Target, a nuclear transport factor 2 family protein from Pseudomonadota: MNTQELIDPVINWHKSLEDSDYNLLYELLDEEFTFFSPVVHRPKDKHMGFIYLIAASKAFLNAEDFRYVREIKSNHNAMLEFNCEIDGIEVNGIDTFKWNDEMKFTEMKVYLRPQKSLQVIQQEMEKHLTNPQIWR

Starting design, a 74-residue minibinder: SRMIEKLREVARILNFTEEQYQELVAAYRKAKRENPDASLEEIAIKAARSFAKSMDIEDRLEVYPAVLRFAVNQ

The two are predicted to dock like this:
């Protein structure tokens, strides 16, 4: 059983976002990784989930004052609460993670509040998911 | 035929009816005719936007990456 202190994928998650290191981001995902978006009904596999994560990272990195404000980790699970502002709309959300004994993420699920945050995030995702550069 | 075959796979993944598949193909062909010098990715995006225009945004967010992924991978 691996301890969170030795190999913690959440630490590398933070690093991948801070450095915009999409190669590191991809390597954090298990082959069975499943992504649950707050704005799309169908779960995504590793490859599609990765594309959604890049689009989301661009939406949140370009937002006003993006920051994680609370982190709770236990037994290969994590919940990372964040705040930001997009177009004057407050966005408050939680990134939730599960990982396996190889310290790779097997699930990520994102929750958002308040109701208007979902609308503004849908618009941002539409913009980024239709940008051919993000897909290269 | 290359992109058309990939659009059949999009239709299978998103569980489209045959009618929806044909509408997607028609949107692709229209976008290609209207944009003969555009990249495959640009044509695919225009087709996806036109095809999904009547859908709510949640469904549009499913269609765009499915179509664009196959256009990028050629």
């Amino acid at each position: 059983m691996n301890t969170q202190e030795l190999i913690d994928p959440v630490i590398n998650w933070h690093k991948s976002l801070e450095d915009s290191d999409y190669n590191l981001l991809y390597e954090l995902l298990d082959e069975e990784f499943t992504f649950f978006s707050p704005v799309v009904h169908r779960p995504k596999d590793k490859h599609m989930g990765f594309i959604y994560l890049i689009a989301a990272s661009k939406a949140f990195l370009n937002a006003e004052d993006f920051r994680y404000v609370r982190e709770i980790k236990s037994n290969h699970n994590a919940m990372l609460e964040f705040n930001c502002e997009i177009d004057g709309i407050e966005v408050n959300g939680i990134d939730t993670f599960k990982w396996n004994d190889e310290m790779k993420f097997t699930e990520m699920k994102v929750y958002l509040r308040p109701q208007k945050s979902l609308q503004v995030i849908q618009q941002e995702m539409e913009k980024h998911l239709t940008n051919p550069q993000i897909w290269r | 035929s290359r992109m058309i075959e990939k659009l059949r796979e999009v239709a299978r993944i998103l569980n489209f009816t045959e009618e929806q598949y044909q509408e997607l193909v028609a949107a692709y062909r229209k976008a290609k005719r209207e944009n003969p010098d555009a990249s495959l990715e640009e044509i695919a995006i225009k087709a996806a936007r036109s095809f999904a225009k009547s859908m709510d945004i949640e469904d549009r967010l499913e269609v765009y990456p499915a179509v664009l992924r196959f256009a990028v991978n050629q």

The site on the target comprised a loop running from V39 to D45, a helix bearing H47, M48, I51 and Y52, and a mostly helical stretch from Q122 to R136. The binder met it mainly with helix 4, helped by helix 3. All structures and binding effects here are computed predictions, as none of these binders was made or assayed.

The first candidate was V72→F, in the binder's loop after helix 4, where valine rested against target W135. Predicted binding improved, and this became the working design. The phenylalanine kept W135 and also reached target P132 and R136, so the larger ring probably covered surface that valine left open. Elsewhere, binder L14 gained a backbone hydrogen bond to target R42, while binder I45 lost touch with target T130.

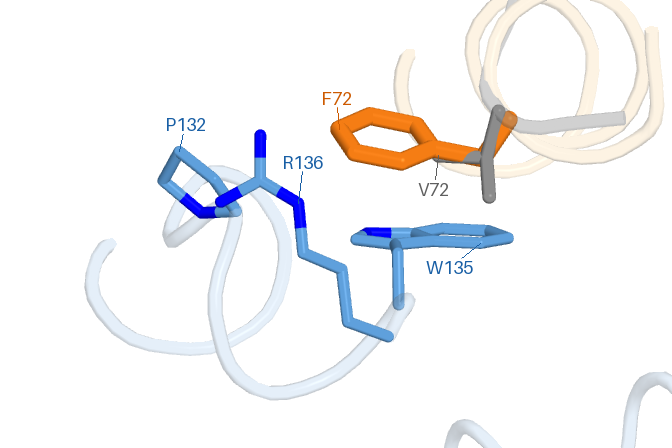
V72→F beside target P132, W135 and R136, with the old side chain gray, the new one orange and target residues blue. Here and below, any dashes link polar atoms that lie close in one sampled model; only those that persist from model to model count as bonds in the text.

R60→H replaced a helix 4 arginine that formed a salt bridge with target E126. The predicted loss was large, and R60 stayed. The variant could not be placed reliably on the target. Histidine is shorter and mostly neutral, so it probably could not maintain the charge pair.

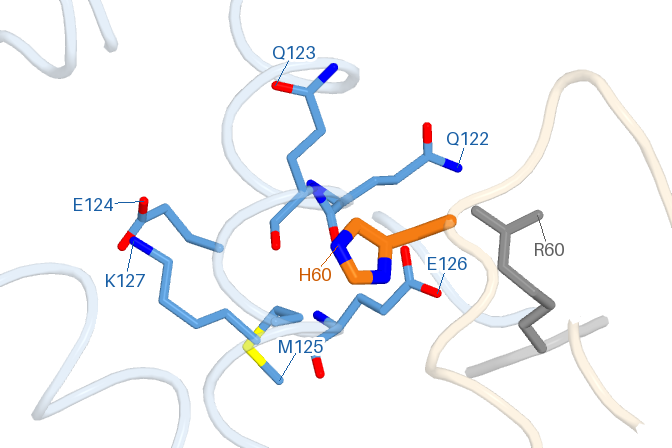
R60→H overlaid on the working design's pose, with target residues Q122 through K127.

Q22→E altered a helix 2 glutamine that had no lasting contact with the target. Predicted binding was essentially unchanged, and the replacement was dropped. Glutamate found no partner either, and its charge presumably lay too far from the site to matter.

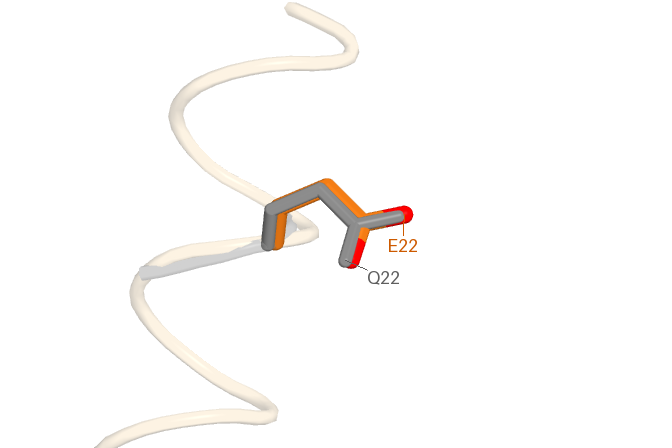
Q22→E, with no target residue near enough to draw.

The next candidate combined I45→S/E58→Y/P65→V. On helix 3, I45 touched target P132. On helix 4, E58 hydrogen-bonded to the backbone of target H41, and P65 sat against target M48, Y52 and W135. Predicted binding was greatly reduced, and the set was discarded. No dependable pose emerged. Lost nonpolar contact, a lost hydrogen bond or crowding could each have contributed.

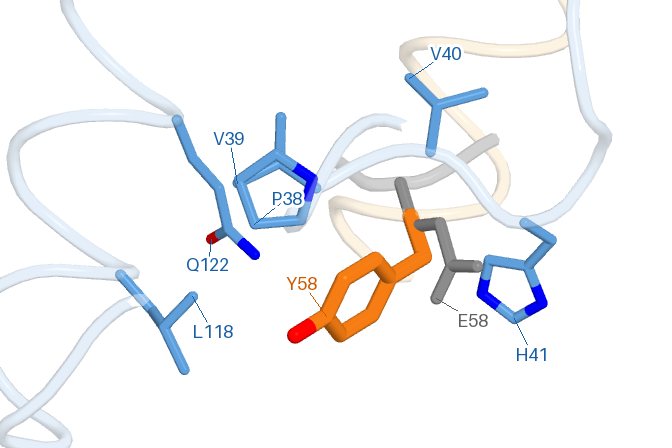
E58→Y near target V39, V40, H41 and Q122.

L61→Y changed a helix 4 leucine nestled among target V39, V40, Q122, M125 and E126, with a backbone hydrogen bond to target Y52. A large predicted loss followed, so leucine was retained. The complex had no trustworthy arrangement, possibly because a rigid ring with a polar tip could not fit such an enclosed space.

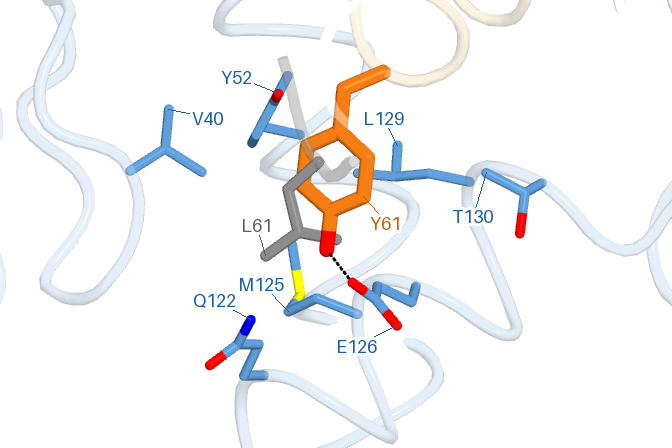
L61→Y among target V40, Y52, Q122, M125, E126 and L129.

One turn earlier on that helix, I57→R replaced an isoleucine lying against target Q122, Q123 and E126. Predicted binding was reduced, and I57 remained. Arginine still touched both glutamines and added a salt bridge to E126, so the contacts alone did not explain the loss. Since binder R60 already paired with E126, a second positive charge may have competed with it.

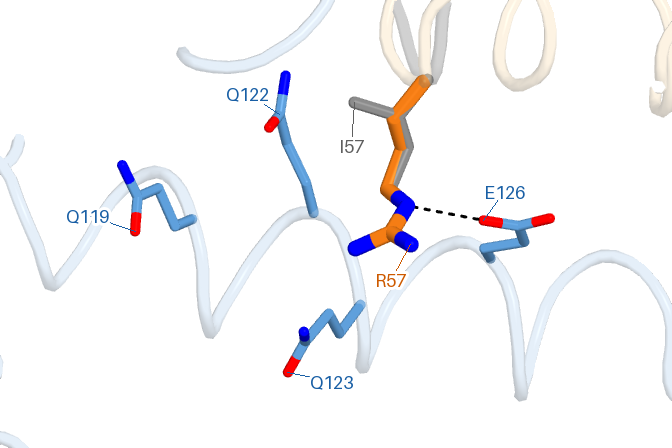
I57→R with target Q119, Q122, Q123 and E126.

E62→Q neutralized a helix 4 glutamate that touched target V40 and R42, hydrogen-bonded to the R42 backbone and formed salt bridges with target R42 and K44. The result was a predicted loss, and the candidate was set aside. Glutamine still lay against V40 and R42 but made none of those polar links. Binder L14 also lost its bond to R42, and binder L61 parted from target V39. Because the two side chains are so similar in size, the negative charge was probably what suited this basic loop.

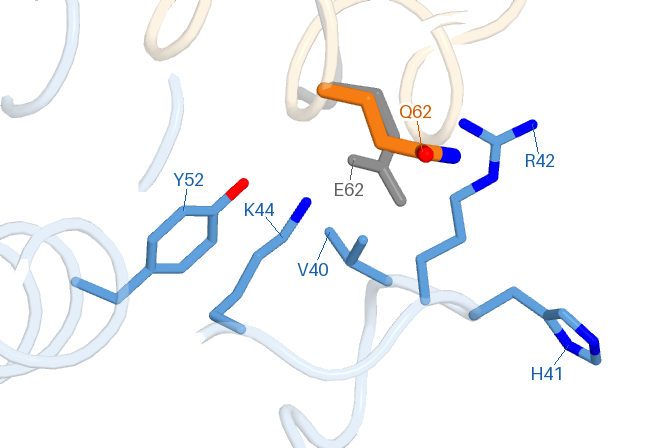
E62→Q facing target V40, H41, R42, K44 and Y52.

L14→I/R49→W/E62→K spanned three helices. L14 on helix 1 had its backbone bond to target R42, R49 on helix 3 hydrogen-bonded to target T130, and E62 paired with target R42 and K44. Predicted binding was sharply reduced, and the working design stood. No reliable pose was found. Lysine facing two positive residues was a likely culprit, though its effect could not be separated from the others.

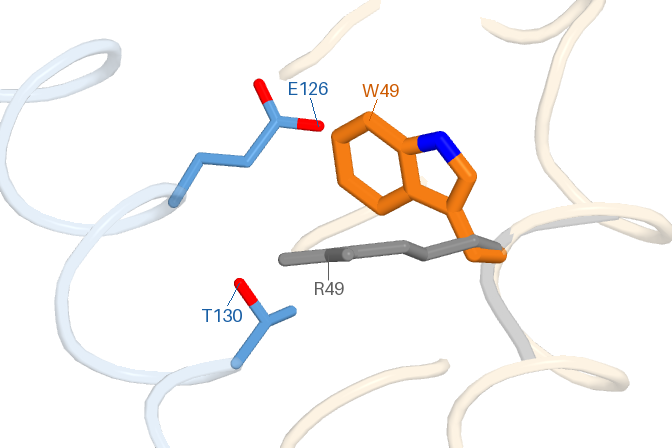
R49→W overlaid on the working design's pose, near target E126 and T130.

E58→L/Y64→F/R69→A lay wholly within helix 4. E58 bonded to the backbone of target H41, Y64 hydrogen-bonded to target E126 while leaning on it and T130, and R69 touched target M48 and W135. This brought a large predicted loss and was not kept. The binder's placement became uncertain, perhaps because two hydrogen-bonding groups and a long side chain disappeared together.

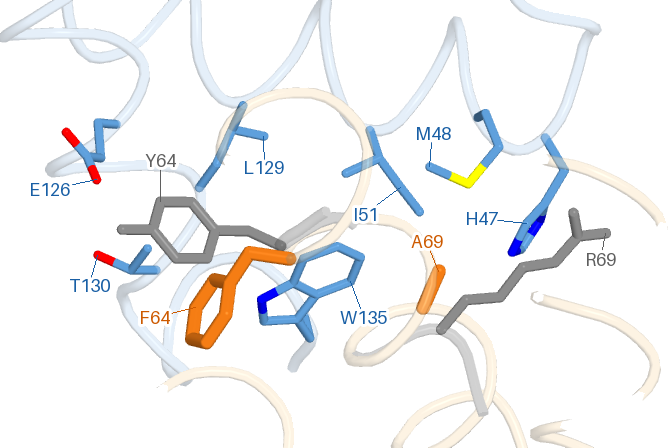
R69→A and Y64→F with target H47, M48, I51, E126, L129, T130 and W135.

L68→I exchanged a helix 4 leucine touching target W135 for its isomer. Predicted binding improved, and I68 joined F72 in the working design. Isoleucine met the same tryptophan, while binder L14 lost its backbone bond to target R42. These contacts did not account for the gain, although the different branching may have fitted the ring more closely.

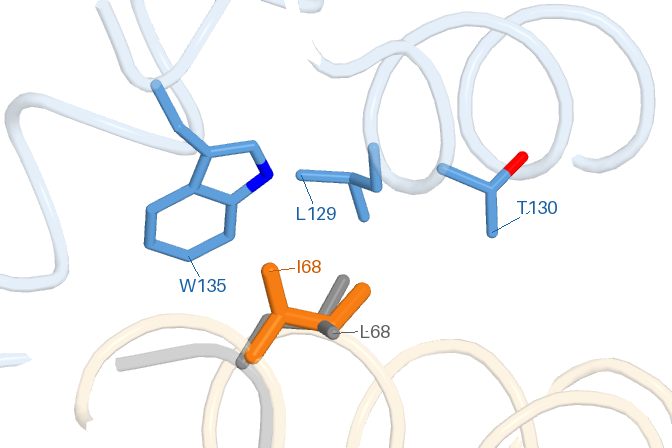
L68→I beside target L129, T130 and W135.

On helix 3, R49→M replaced an arginine that both rested on target T130 and hydrogen-bonded to it. Predicted binding stayed about level, so the working design was left alone. Methionine preserved the nonpolar contact without the hydrogen bond, suggesting that the bond contributed little.

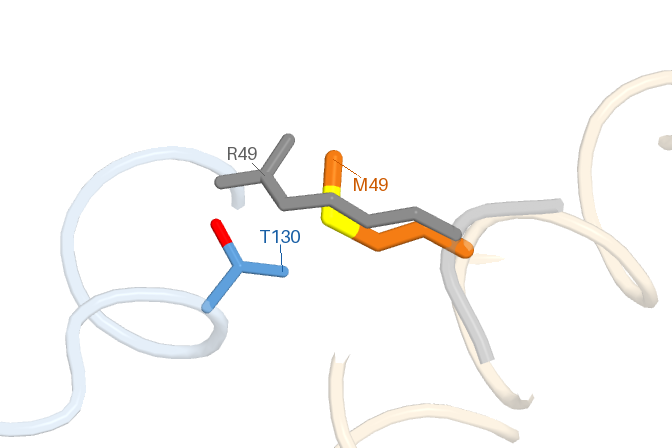
R49→M next to target T130.

Then came L14→Y/E62→Y/I68→V. Binder L14 only grazed target R42, E62 held the target loop at V40, R42 and K44, and I68 lay against target W135. Predicted binding was far lower, and none of the three was adopted. No credible pose remained. Removing the charge of E62 was again a plausible cause, but added bulk at 14 or a shorter side chain at 68 could also have mattered.

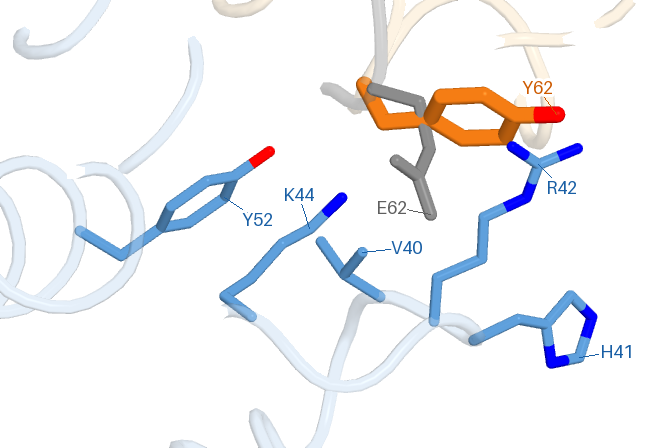
E62→Y overlaid on the working design's pose, with target V40, H41, R42, K44 and Y52.

E58→T shortened a helix 4 glutamate that at this stage only brushed target V39, V40, H41 and Q122. There was no clear predicted gain or loss, and E58 stayed. Threonine hydrogen-bonded to Q122, binder E62 bonded to the H41 backbone, and binder P65 reached target L129. The added contacts evidently brought no net benefit.

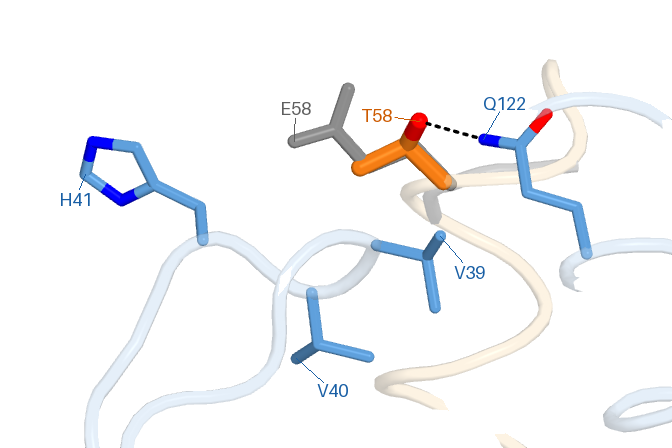
E58→T near target V39, V40, H41 and Q122.

P65→A replaced the proline within helix 4 that contacted target M48, Y52 and W135. The predicted gain was large, and A65 entered the working design. Alanine touched only Y52. Binder E42, I45 and L61 gained contacts with target P132, T130 and L129, respectively. Meanwhile, binder R49 lost its hydrogen bond to T130, and L61 lost its backbone bond to Y52 and its contact with target Q122.

Proline lacks the amide hydrogen that a helix uses for bonding, so alanine may have let the helix relax and settle differently. Valine had also removed the proline, in a candidate that fared poorly, but it is bulkier, suits helices less and came with two other replacements.

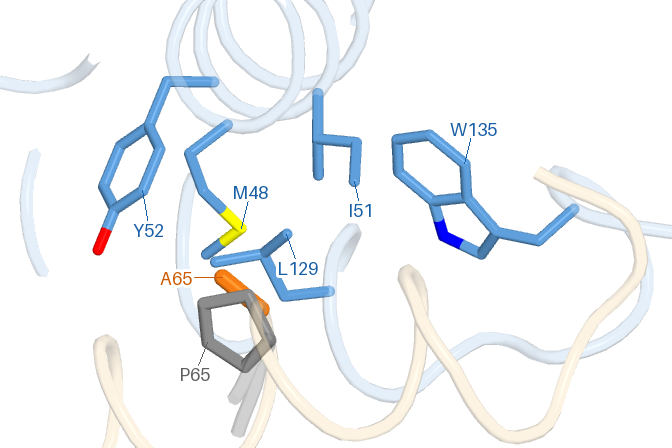
P65→A with target M48, I51, Y52, L129 and W135.

I57→Q revisited the helix 4 isoleucine, which now touched only target Q122. Predicted binding was about the same, and isoleucine was kept. Glutamine held that contact and added a hydrogen bond to target E126. Together with the arginine result, this suggested that the position tolerated a neutral polar group better than a positive one.

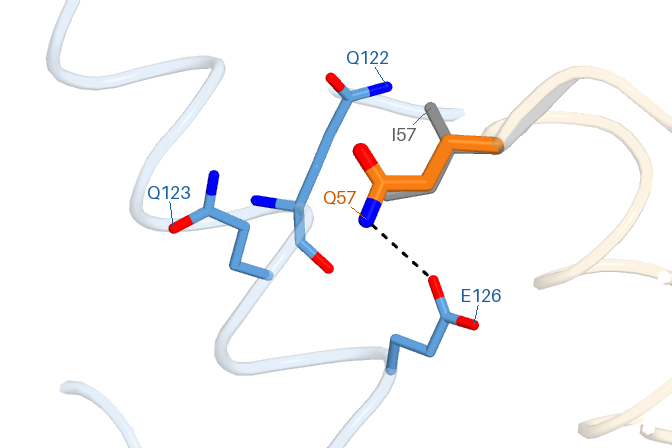
I57→Q beside target Q122, Q123 and E126.

A66→V enlarged a helix 4 alanine that was just within reach of target M48. It left predicted binding effectively unchanged and was not carried forward. Valine made fuller contact with M48, a benefit perhaps offset by its weaker preference for helices.

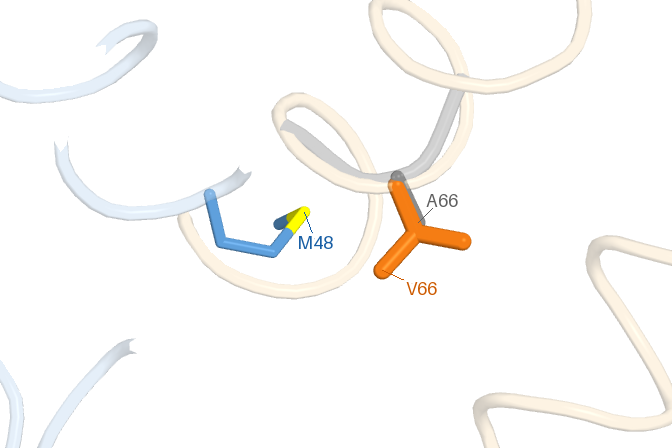
A66→V next to target M48.

E42→D/R49→M/Q74→N altered helix 3 and the binder's tail. E42 touched target P132, R49 touched target T130, and Q74 lay against target W135 and hydrogen-bonded to its backbone. Predicted binding improved, and all three were kept. D42 retained P132 and formed a salt bridge with target R136, M49 stayed on T130, and N74 only skimmed W135. Binder E62 also gained a hydrogen bond to target Y52. The new salt bridge may have helped, and R49→M alone had been neutral in an earlier design, but no single replacement could be credited.

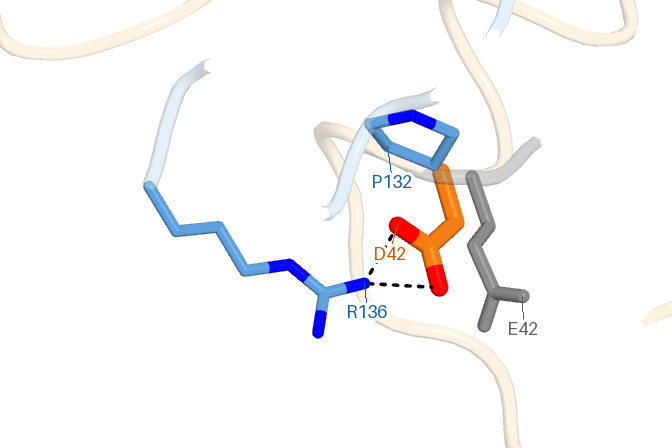
E42→D with target P132 and R136.

That candidate was the best overall. It carried E42→D/R49→M/P65→A/L68→I/V72→F/Q74→N, with a confidently modelled interface and greatly improved predicted binding over the start.

Final design: SRMIEKLREVARILNFTEEQYQELVAAYRKAKRENPDASLEDIAIKAAMSFAKSMDIEDRLEVYAAVIRFAFNN

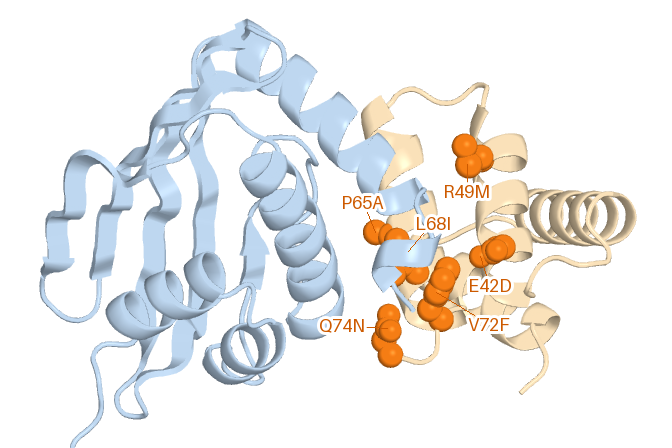
The whole final complex, with the target pale blue, the binder pale orange and side chains that differ from the start as orange spheres.

For this target, the predictions favored a binder whose helix 4 presented a closely fitted nonpolar face. That meant leucine at 61 against target V40, M125 and L129, a small helix-forming alanine at 65 against target Y52, and isoleucine at 68 against target W135, followed by an aromatic ring at 72 reaching target P132. They also favored matched charges beside that face, with binder R60 opposite target E126 and binder E62 at the target's R42 and K44 loop. Binder D42, Y64 and R69 made polar links to target R136, E126 and D45, respectively, though none was varied alone.

Binder positions 22, 49, 58 and 66 each accepted a replacement with little predicted effect, as did 57 with glutamine. The predictions argued against proline at 65, tyrosine at 61, histidine at 60, arginine at 57 and loss of the negative charge at 62.